User: The target is an SMI1/KNR4 family protein from Comamonadaceae: MPFDVDDRFIDAAESDLQTRFPSTYRAAMRKRNGGAVSTPDDDWEIHPVADSSDRKRLARTLSSVVSETLVARDWPGFPQGAVAIANNGAGDLLVFMPKGEDLGAEVFAWRHDSQELDQIAADFSALS

The starting design is a 77-residue minibinder: SLKDEYLEIAQEIANKEKPSSEEGKKKKEAIKKGIEKIKELMDKGDEDGGLENLIKAHNLYNEVRTLIYKLRAEARQ

Computed backbone of the complex, before any changes:
């Protein structure tokens, strides 16, 4: 079961990514920092916000939203400015797309082999 | 876990792909060695409870994911 996470770690993730998360995503992650969600086509593991407040939280949040986004930026075809918030274990990602200086609330699925990008939810709260 | 599931998929791809280029053959070998090392590091992390081995396994897992993507992209051209 995922832990909560302090706002200061969410703030740090926004600073590292140089953007601002949608408010529904921030609210959800504060209460439940990670976990799994299902869509009609797939199961997704939510990338946690990195939490260095203790050893157990650090170990559980190694595959953080920041780390996963920076890794995915090296993948050909990964959308510019996208933030990777979940994976399906097969190389595909759920992403937020940039909207000005911030991230839009819509959730897209990016399929790494076809490089298709499809909106699957109006915002993060529709997944949980 | 999804990491365990992905490692199974990675092993299947590494076994099935038969790249003709030297670069592709090197990627395939690196994927296979990477999978073996990730499993070794995860086992050590579980045994001693140390975080260092799990961090190394995580970094290598990220490298393997990127190599698999690139190897499959070459096969589809």
């Amino acid at each position: 079961m995922p832990f909560d996470v302090d706002d200061r770690f969410i703030d740090a993730a926004e600073s590292d990514l140089q953007t601002r998360f949608p408010s529904t995503y921030r609210a959800a992650m504060r209460k439940r920092n990670g976990g799994a969600v299902s869509t009609p086509d797939d199961d997704w593991e939510i990338h946690p916000v990195a939490d260095s407040s203790d050893r157990k939280r650090l170990a559980r949040t190694l595959s953080s939203v920041v780390s996963e986004t920076l890794v995915a930026r090296d993948w050909p075809g990964f959308p510019q400015g996208a933030v990777a918030i979940a994976n399906n274990g097969a190389g595909d990602l759920l992403v937020f797309m940039p909207k000005g200086e911030d991230l839009g609330a819509e959730v897209f699925a990016w399929r790494h082999d076809s490089q298709e990008l499809d909106q699957i939810a109006a915002d993060f709260s529709a997944l949980s | 876990s999804l990491k365990d599931e992905y490692l199974e998929i990675a092993q299947e791809i590494a076994n099935k792909e038969k790249p003709s280029s030297e670069e592709g053959k090197k990627k395939k070998e690196a994927i296979k060695k990477g999978i073996e090392k990730i499993k070794e590091l995860m086992d050590k992390g579980d045994e001693d409870g140390g975080l260092e081995n799990l961090i190394k396994a995580h970094n290598l897992y990220n490298e393997v994911r990127t190599l698999i993507y690139k190897l499959r992209a070459e096969a589809r051209q």

Where do they meet?

Expert: Mostly along the binder's third helix. Its Leu51, Ile55 and His58 cover a target stretch from Arg55 to Ser63, while its Asn62, Arg65, Thr66 and Tyr69 meet target Glu68, Val71, Trp75, Pro76 and His112. All structures and effects here come from a prediction model, with no binding measured.

User: What does Tyr6Phe do in the binder's first helix?

Expert: Predicted affinity stays about the same. Tyr6 grazes target Gly89 and Gly91, and phenylalanine, lacking the hydroxyl, makes no lasting contact. The starting design remains the current lead.

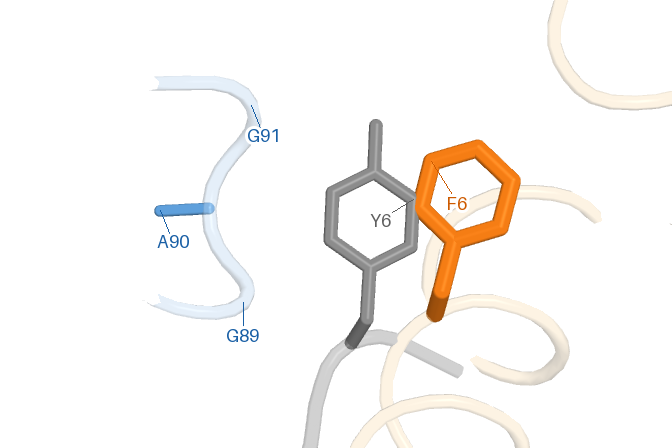
Tyr6Phe near target Gly89, Ala90 and Gly91, with the old side chain gray, the new one orange and target residues blue. These views use one predicted model apiece and draw its polar contacts as dashes; the text goes by what most predictions agree on, which may be fewer bonds.

User: And Tyr69His, in the third helix?

Expert: Predicted affinity increases sharply. Tyrosine lies against target Pro76 and His112, hydrogen bonding to their backbones, whereas histidine nestles against target Trp75, Gly91 and His112. The smaller ring may fit better there. Elsewhere, binder Glu52 gains a salt bridge to target Arg55 as binder Gly49 loses its bond to it. This mutant becomes the current lead.

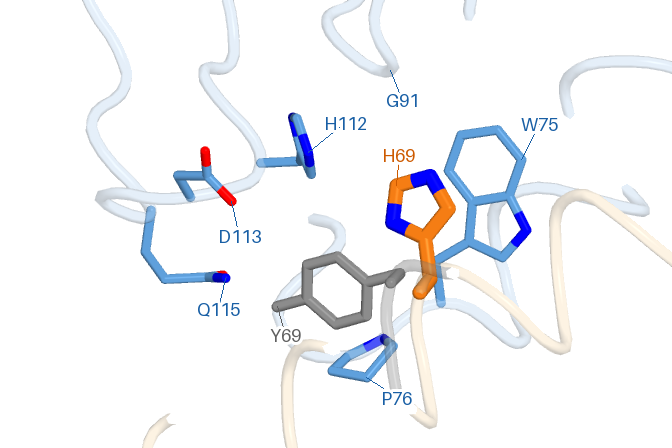
Tyr69His among target Trp75, Pro76, Gly91 and His112.

User: What about Leu54Phe, earlier in that helix?

Expert: It decreases predicted affinity. Leucine brushes target Ala59 and Leu62, and phenylalanine only Leu62. The binder's Glu52 salt bridge goes, as does its His58 hydrogen bond to target Ser67, so the bulkier ring may shift the helix. Leu54 stays.

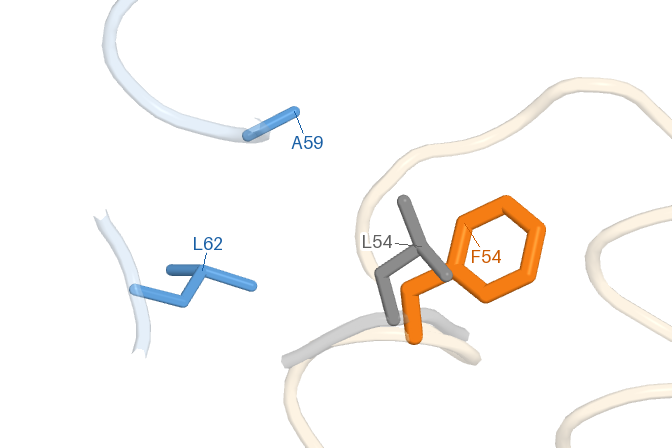
Leu54Phe beside target Ala59 and Leu62.

User: How does Thr66Asp fare?

Expert: Predicted affinity decreases steeply. Threonine both rests against target Trp75 and hydrogen bonds to it. The mutant cannot be placed reliably, so its contacts are unknown, but burying a charge beside that ring is probably costly.

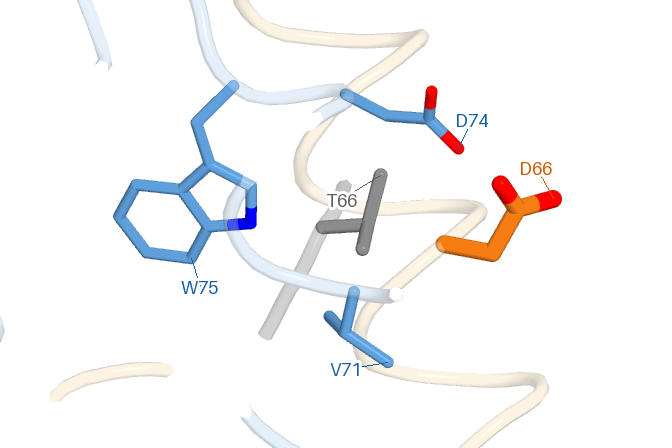
Thr66Asp with target Val71, Asp74 and Trp75.

User: And its neighbour, with Arg65Val?

Expert: There is a large decrease in predicted affinity. Valine still touches target Trp75 but cannot replace arginine's salt bridge to target Glu68. Binder Lys3 pairs with Glu68 instead, apparently without compensating, and the binder's Glu52 bridge is lost.

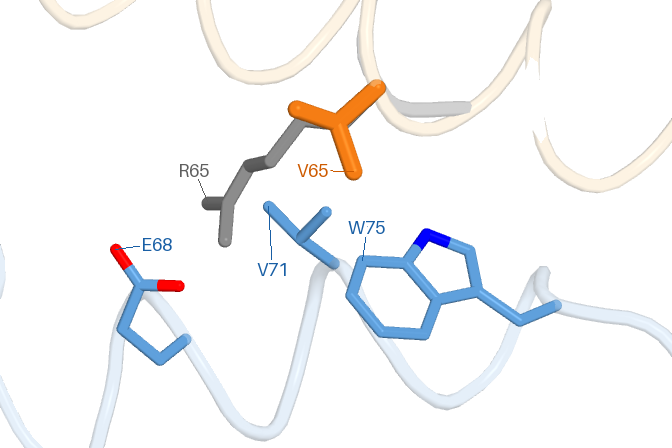
Arg65Val with target Glu68, Val71 and Trp75.

User: What happens with Asn53Ala?

Expert: Predicted affinity hardly moves. Although this position is on the third helix, neither side chain steadily engages the target. The swap is not kept.

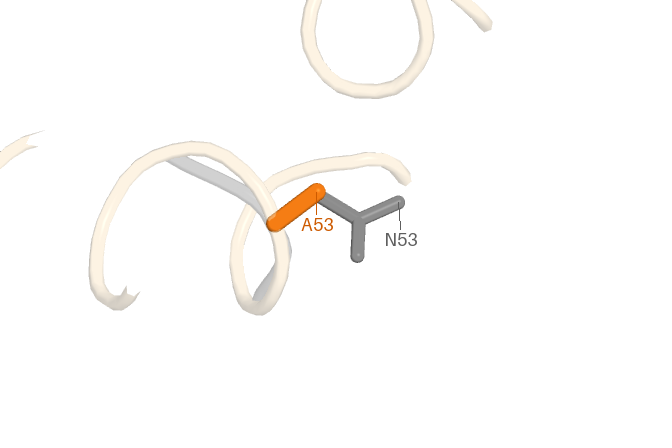
Asn53Ala, with no target residue close enough to draw.

User: And Leu51Arg?

Expert: Predicted affinity decreases greatly. Leucine sits against target Arg55 and Ala59, while the mutant has no dependable binding arrangement. A positive charge plausibly clashes with Arg55 and spoils a nonpolar contact.

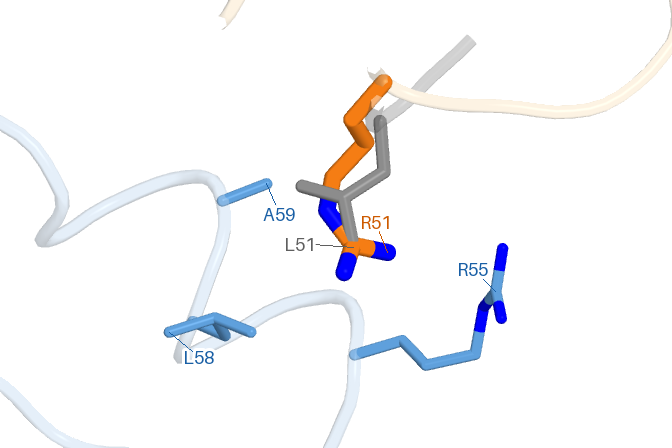
Leu51Arg near target Arg55, Leu58 and Ala59.

User: What does Thr66Ser do?

Expert: It sharply decreases predicted affinity. Serine keeps the hydrogen bond to target Trp75 but loses the packing, and the binder's Glu52 bridge also goes. Since serine lacks only threonine's methyl group, that small nonpolar piece appears important.

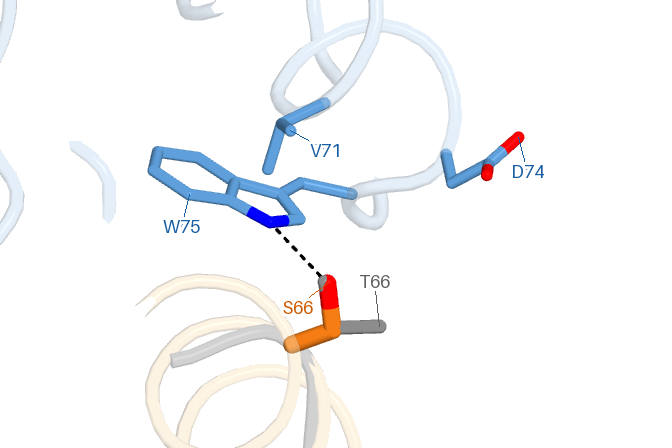
Thr66Ser with target Val71, Asp74 and Trp75.

User: How about Lys3Asn, in the binder's opening loop?

Expert: Predicted affinity is essentially unchanged. Lysine's hydrogen bond to target Ser63 disappears, along with some contacts from binder Leu2 and Ile9. Meanwhile binder Gly49 and Leu51 regain target Arg55 and Leu58, perhaps offsetting the losses. The current lead keeps Lys3.

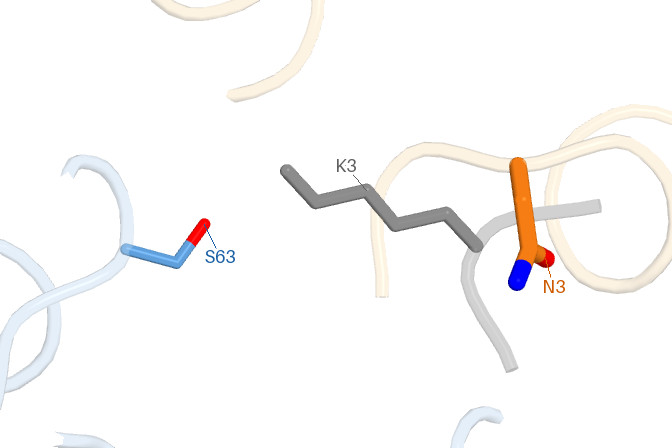
Lys3Asn beside target Ser63.

User: And Leu51Tyr?

Expert: Predicted affinity decreases. Tyrosine meets target Arg55 and Ala59 just as leucine does, but binder His58 loses its bond to target Ser67. The larger ring may disturb how the helix sits.

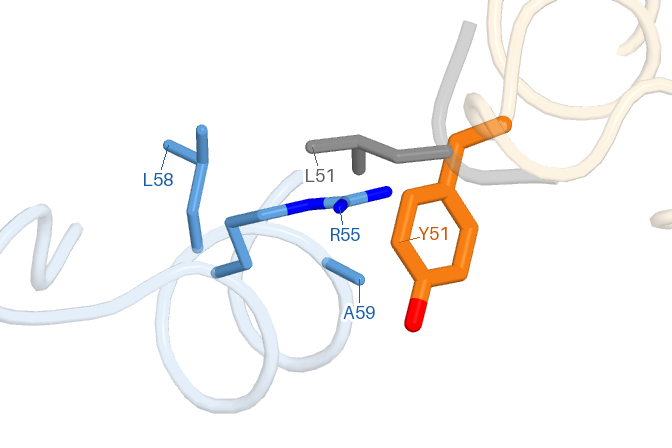
Leu51Tyr near target Arg55, Leu58 and Ala59.

User: What comes of Arg65Tyr?

Expert: A steep decrease in predicted affinity. Arginine bridges to target Glu68 and lies along target Trp75, while this mutant's placement is uncertain. Like valine, tyrosine has no positive charge, which suggests the salt bridge matters.

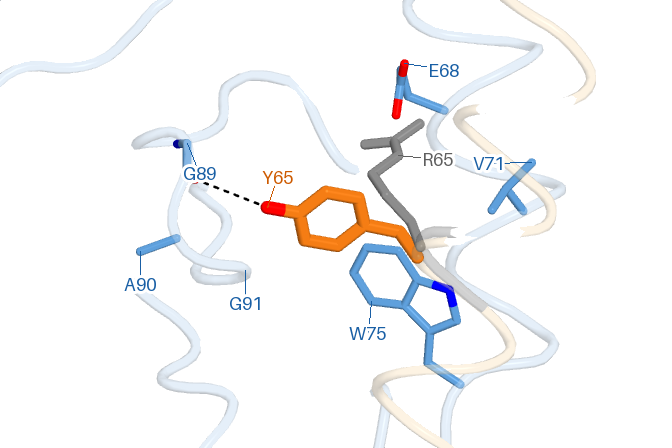
Arg65Tyr with target Glu68, Val71, Trp75 and Gly89 to Gly91.

User: And Arg72Leu, toward the end of the third helix?

Expert: Predicted affinity increases. Arginine's hydrogen bond to target His112 gives way to a light touch from leucine, and the binder's Glu52 bridge is lost, so the contacts do not explain the gain. The current lead now carries Tyr69His and Arg72Leu.

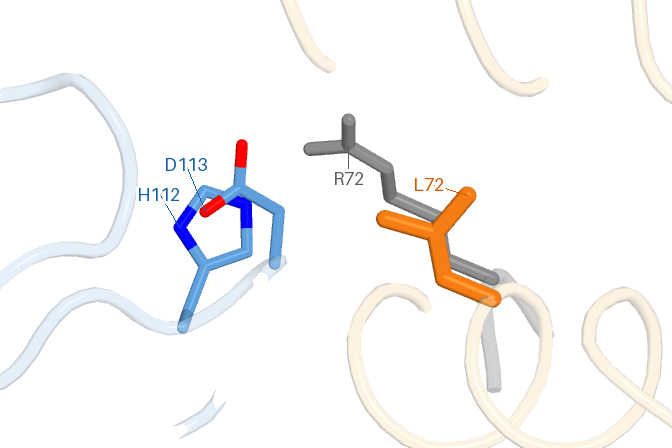
Arg72Leu beside target His112 and Asp113.

User: What does His69Lys do to it?

Expert: Predicted affinity decreases greatly. In the current lead, histidine nests among target Trp75, Trp110 and His112, while lysine yields no trustworthy placement. A flexible, charged chain probably suits these aromatic neighbours less than a compact ring does.

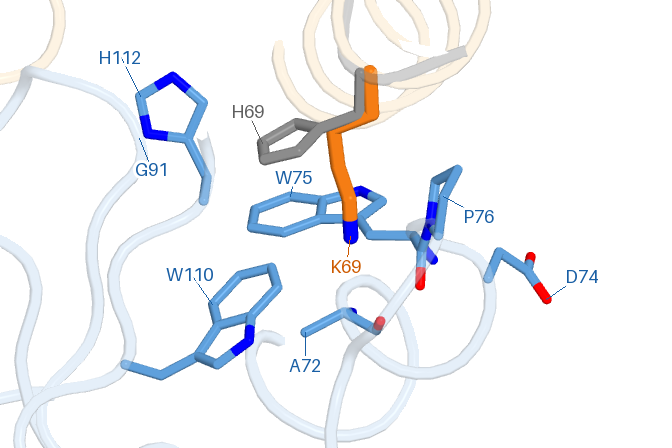
His69Lys laid onto the earlier design's pose, near target Trp75, Trp110 and His112.

User: And Asn15Asp, in the first helix?

Expert: Predicted affinity holds about level. Neither residue keeps contact with the target, and although binder Gly49 regains its backbone bond to target Arg55, the swap is not carried forward.

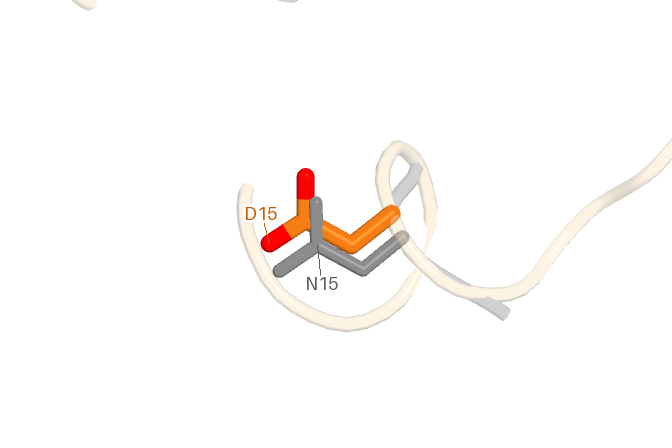
Asn15Asp, with no target residue within drawing range.

User: How does Tyr6Gln fare?

Expert: It increases predicted affinity. Tyr6 now rests on target Gly89 and Ala90, and glutamine gives up those contacts. Binder Leu2 also leaves target Glu45, Asn88 and Gly89, while binder Arg76 gains hydrogen bonds to the backbones of target His112 and Asp113. Phenylalanine also lost contact here, in an earlier design and without benefit, so the gain may come from this wider rearrangement. The swap joins the current lead.

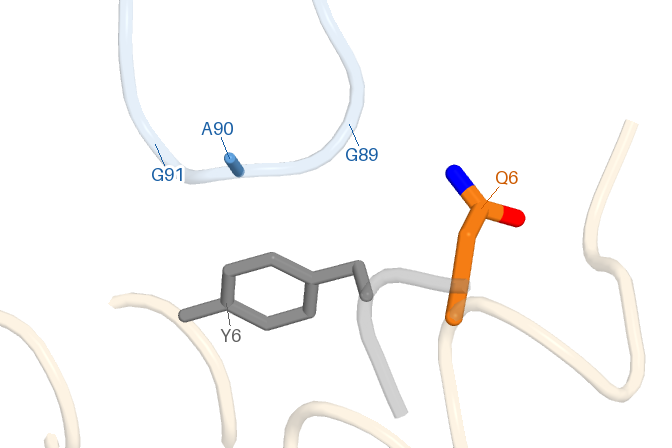
Tyr6Gln near target Gly89, Ala90 and Gly91.

User: What about Leu51Ala?

Expert: Predicted affinity decreases sharply. Leucine now spans target Arg55, Leu58 and Ala59, and alanine holds none of them, presumably being too short. Binder Leu54 also loses target Ala59 and Leu62.

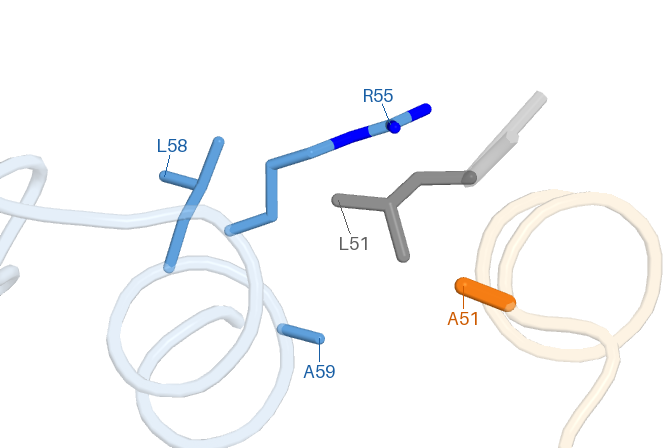
Leu51Ala near target Arg55, Leu58 and Ala59.

User: And Leu51Phe?

Expert: This swap decreases predicted affinity. Phenylalanine reaches the same three target residues, but binder Leu54 loses target Ala59 and binder His58 loses its hydrogen bond to target Ser63. As with tyrosine, extra bulk seems to unsettle nearby contacts.

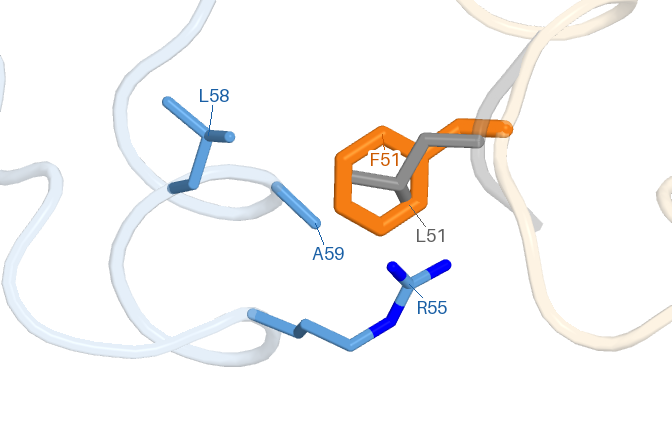
Leu51Phe near target Arg55, Leu58 and Ala59.

User: Which design comes out best overall?

Expert: The one combining Tyr6Gln, Tyr69His and Arg72Leu, with a confidently modelled interface and predicted affinity far above the start: SLKDEQLEIAQEIANKEKPSSEEGKKKKEAIKKGIEKIKELMDKGDEDGGLENLIKAHNLYNEVRTLIHKLLAEARQ

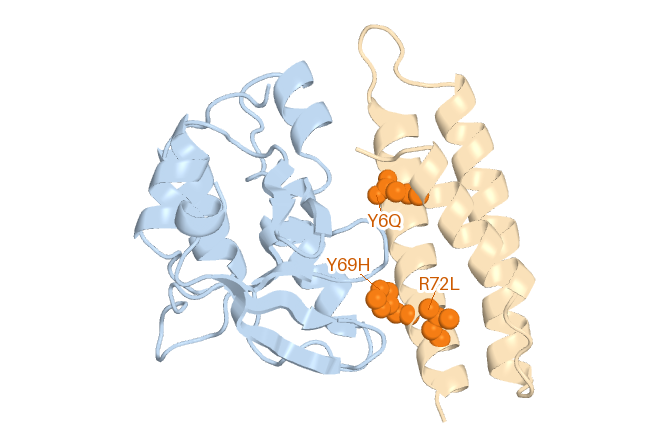
The whole final complex, target pale blue and binder pale orange, with the side chains changed by Tyr6Gln, Tyr69His and Arg72Leu as orange spheres.

User: What does this target want from a binder?

Expert: The predictions favor one helix spanning two patches. At the first, binder Leu51, Leu54 and Ile55 cover target Arg55, Leu58, Ala59 and Leu62 with medium-sized aliphatic side chains, and binder His58 hydrogen bonds to target Ser63.

The second centres on target Trp75. Here the favored binder residues are Arg65, whose charge pairs with target Glu68; Thr66, offering both a hydroxyl and a methyl; and His69, a compact ring among the target's aromatics. Binder Arg76 extends the interface to the backbone of target His112 and Asp113. Binder Gln6 and Leu72 are favored too, despite little direct contact.

The predictions argue against aromatic rings at binder positions 51 and 54, a tiny or positive side chain at 51, losing the charge at 65, serine or aspartate at 66, and lysine or the bulkier tyrosine at 69.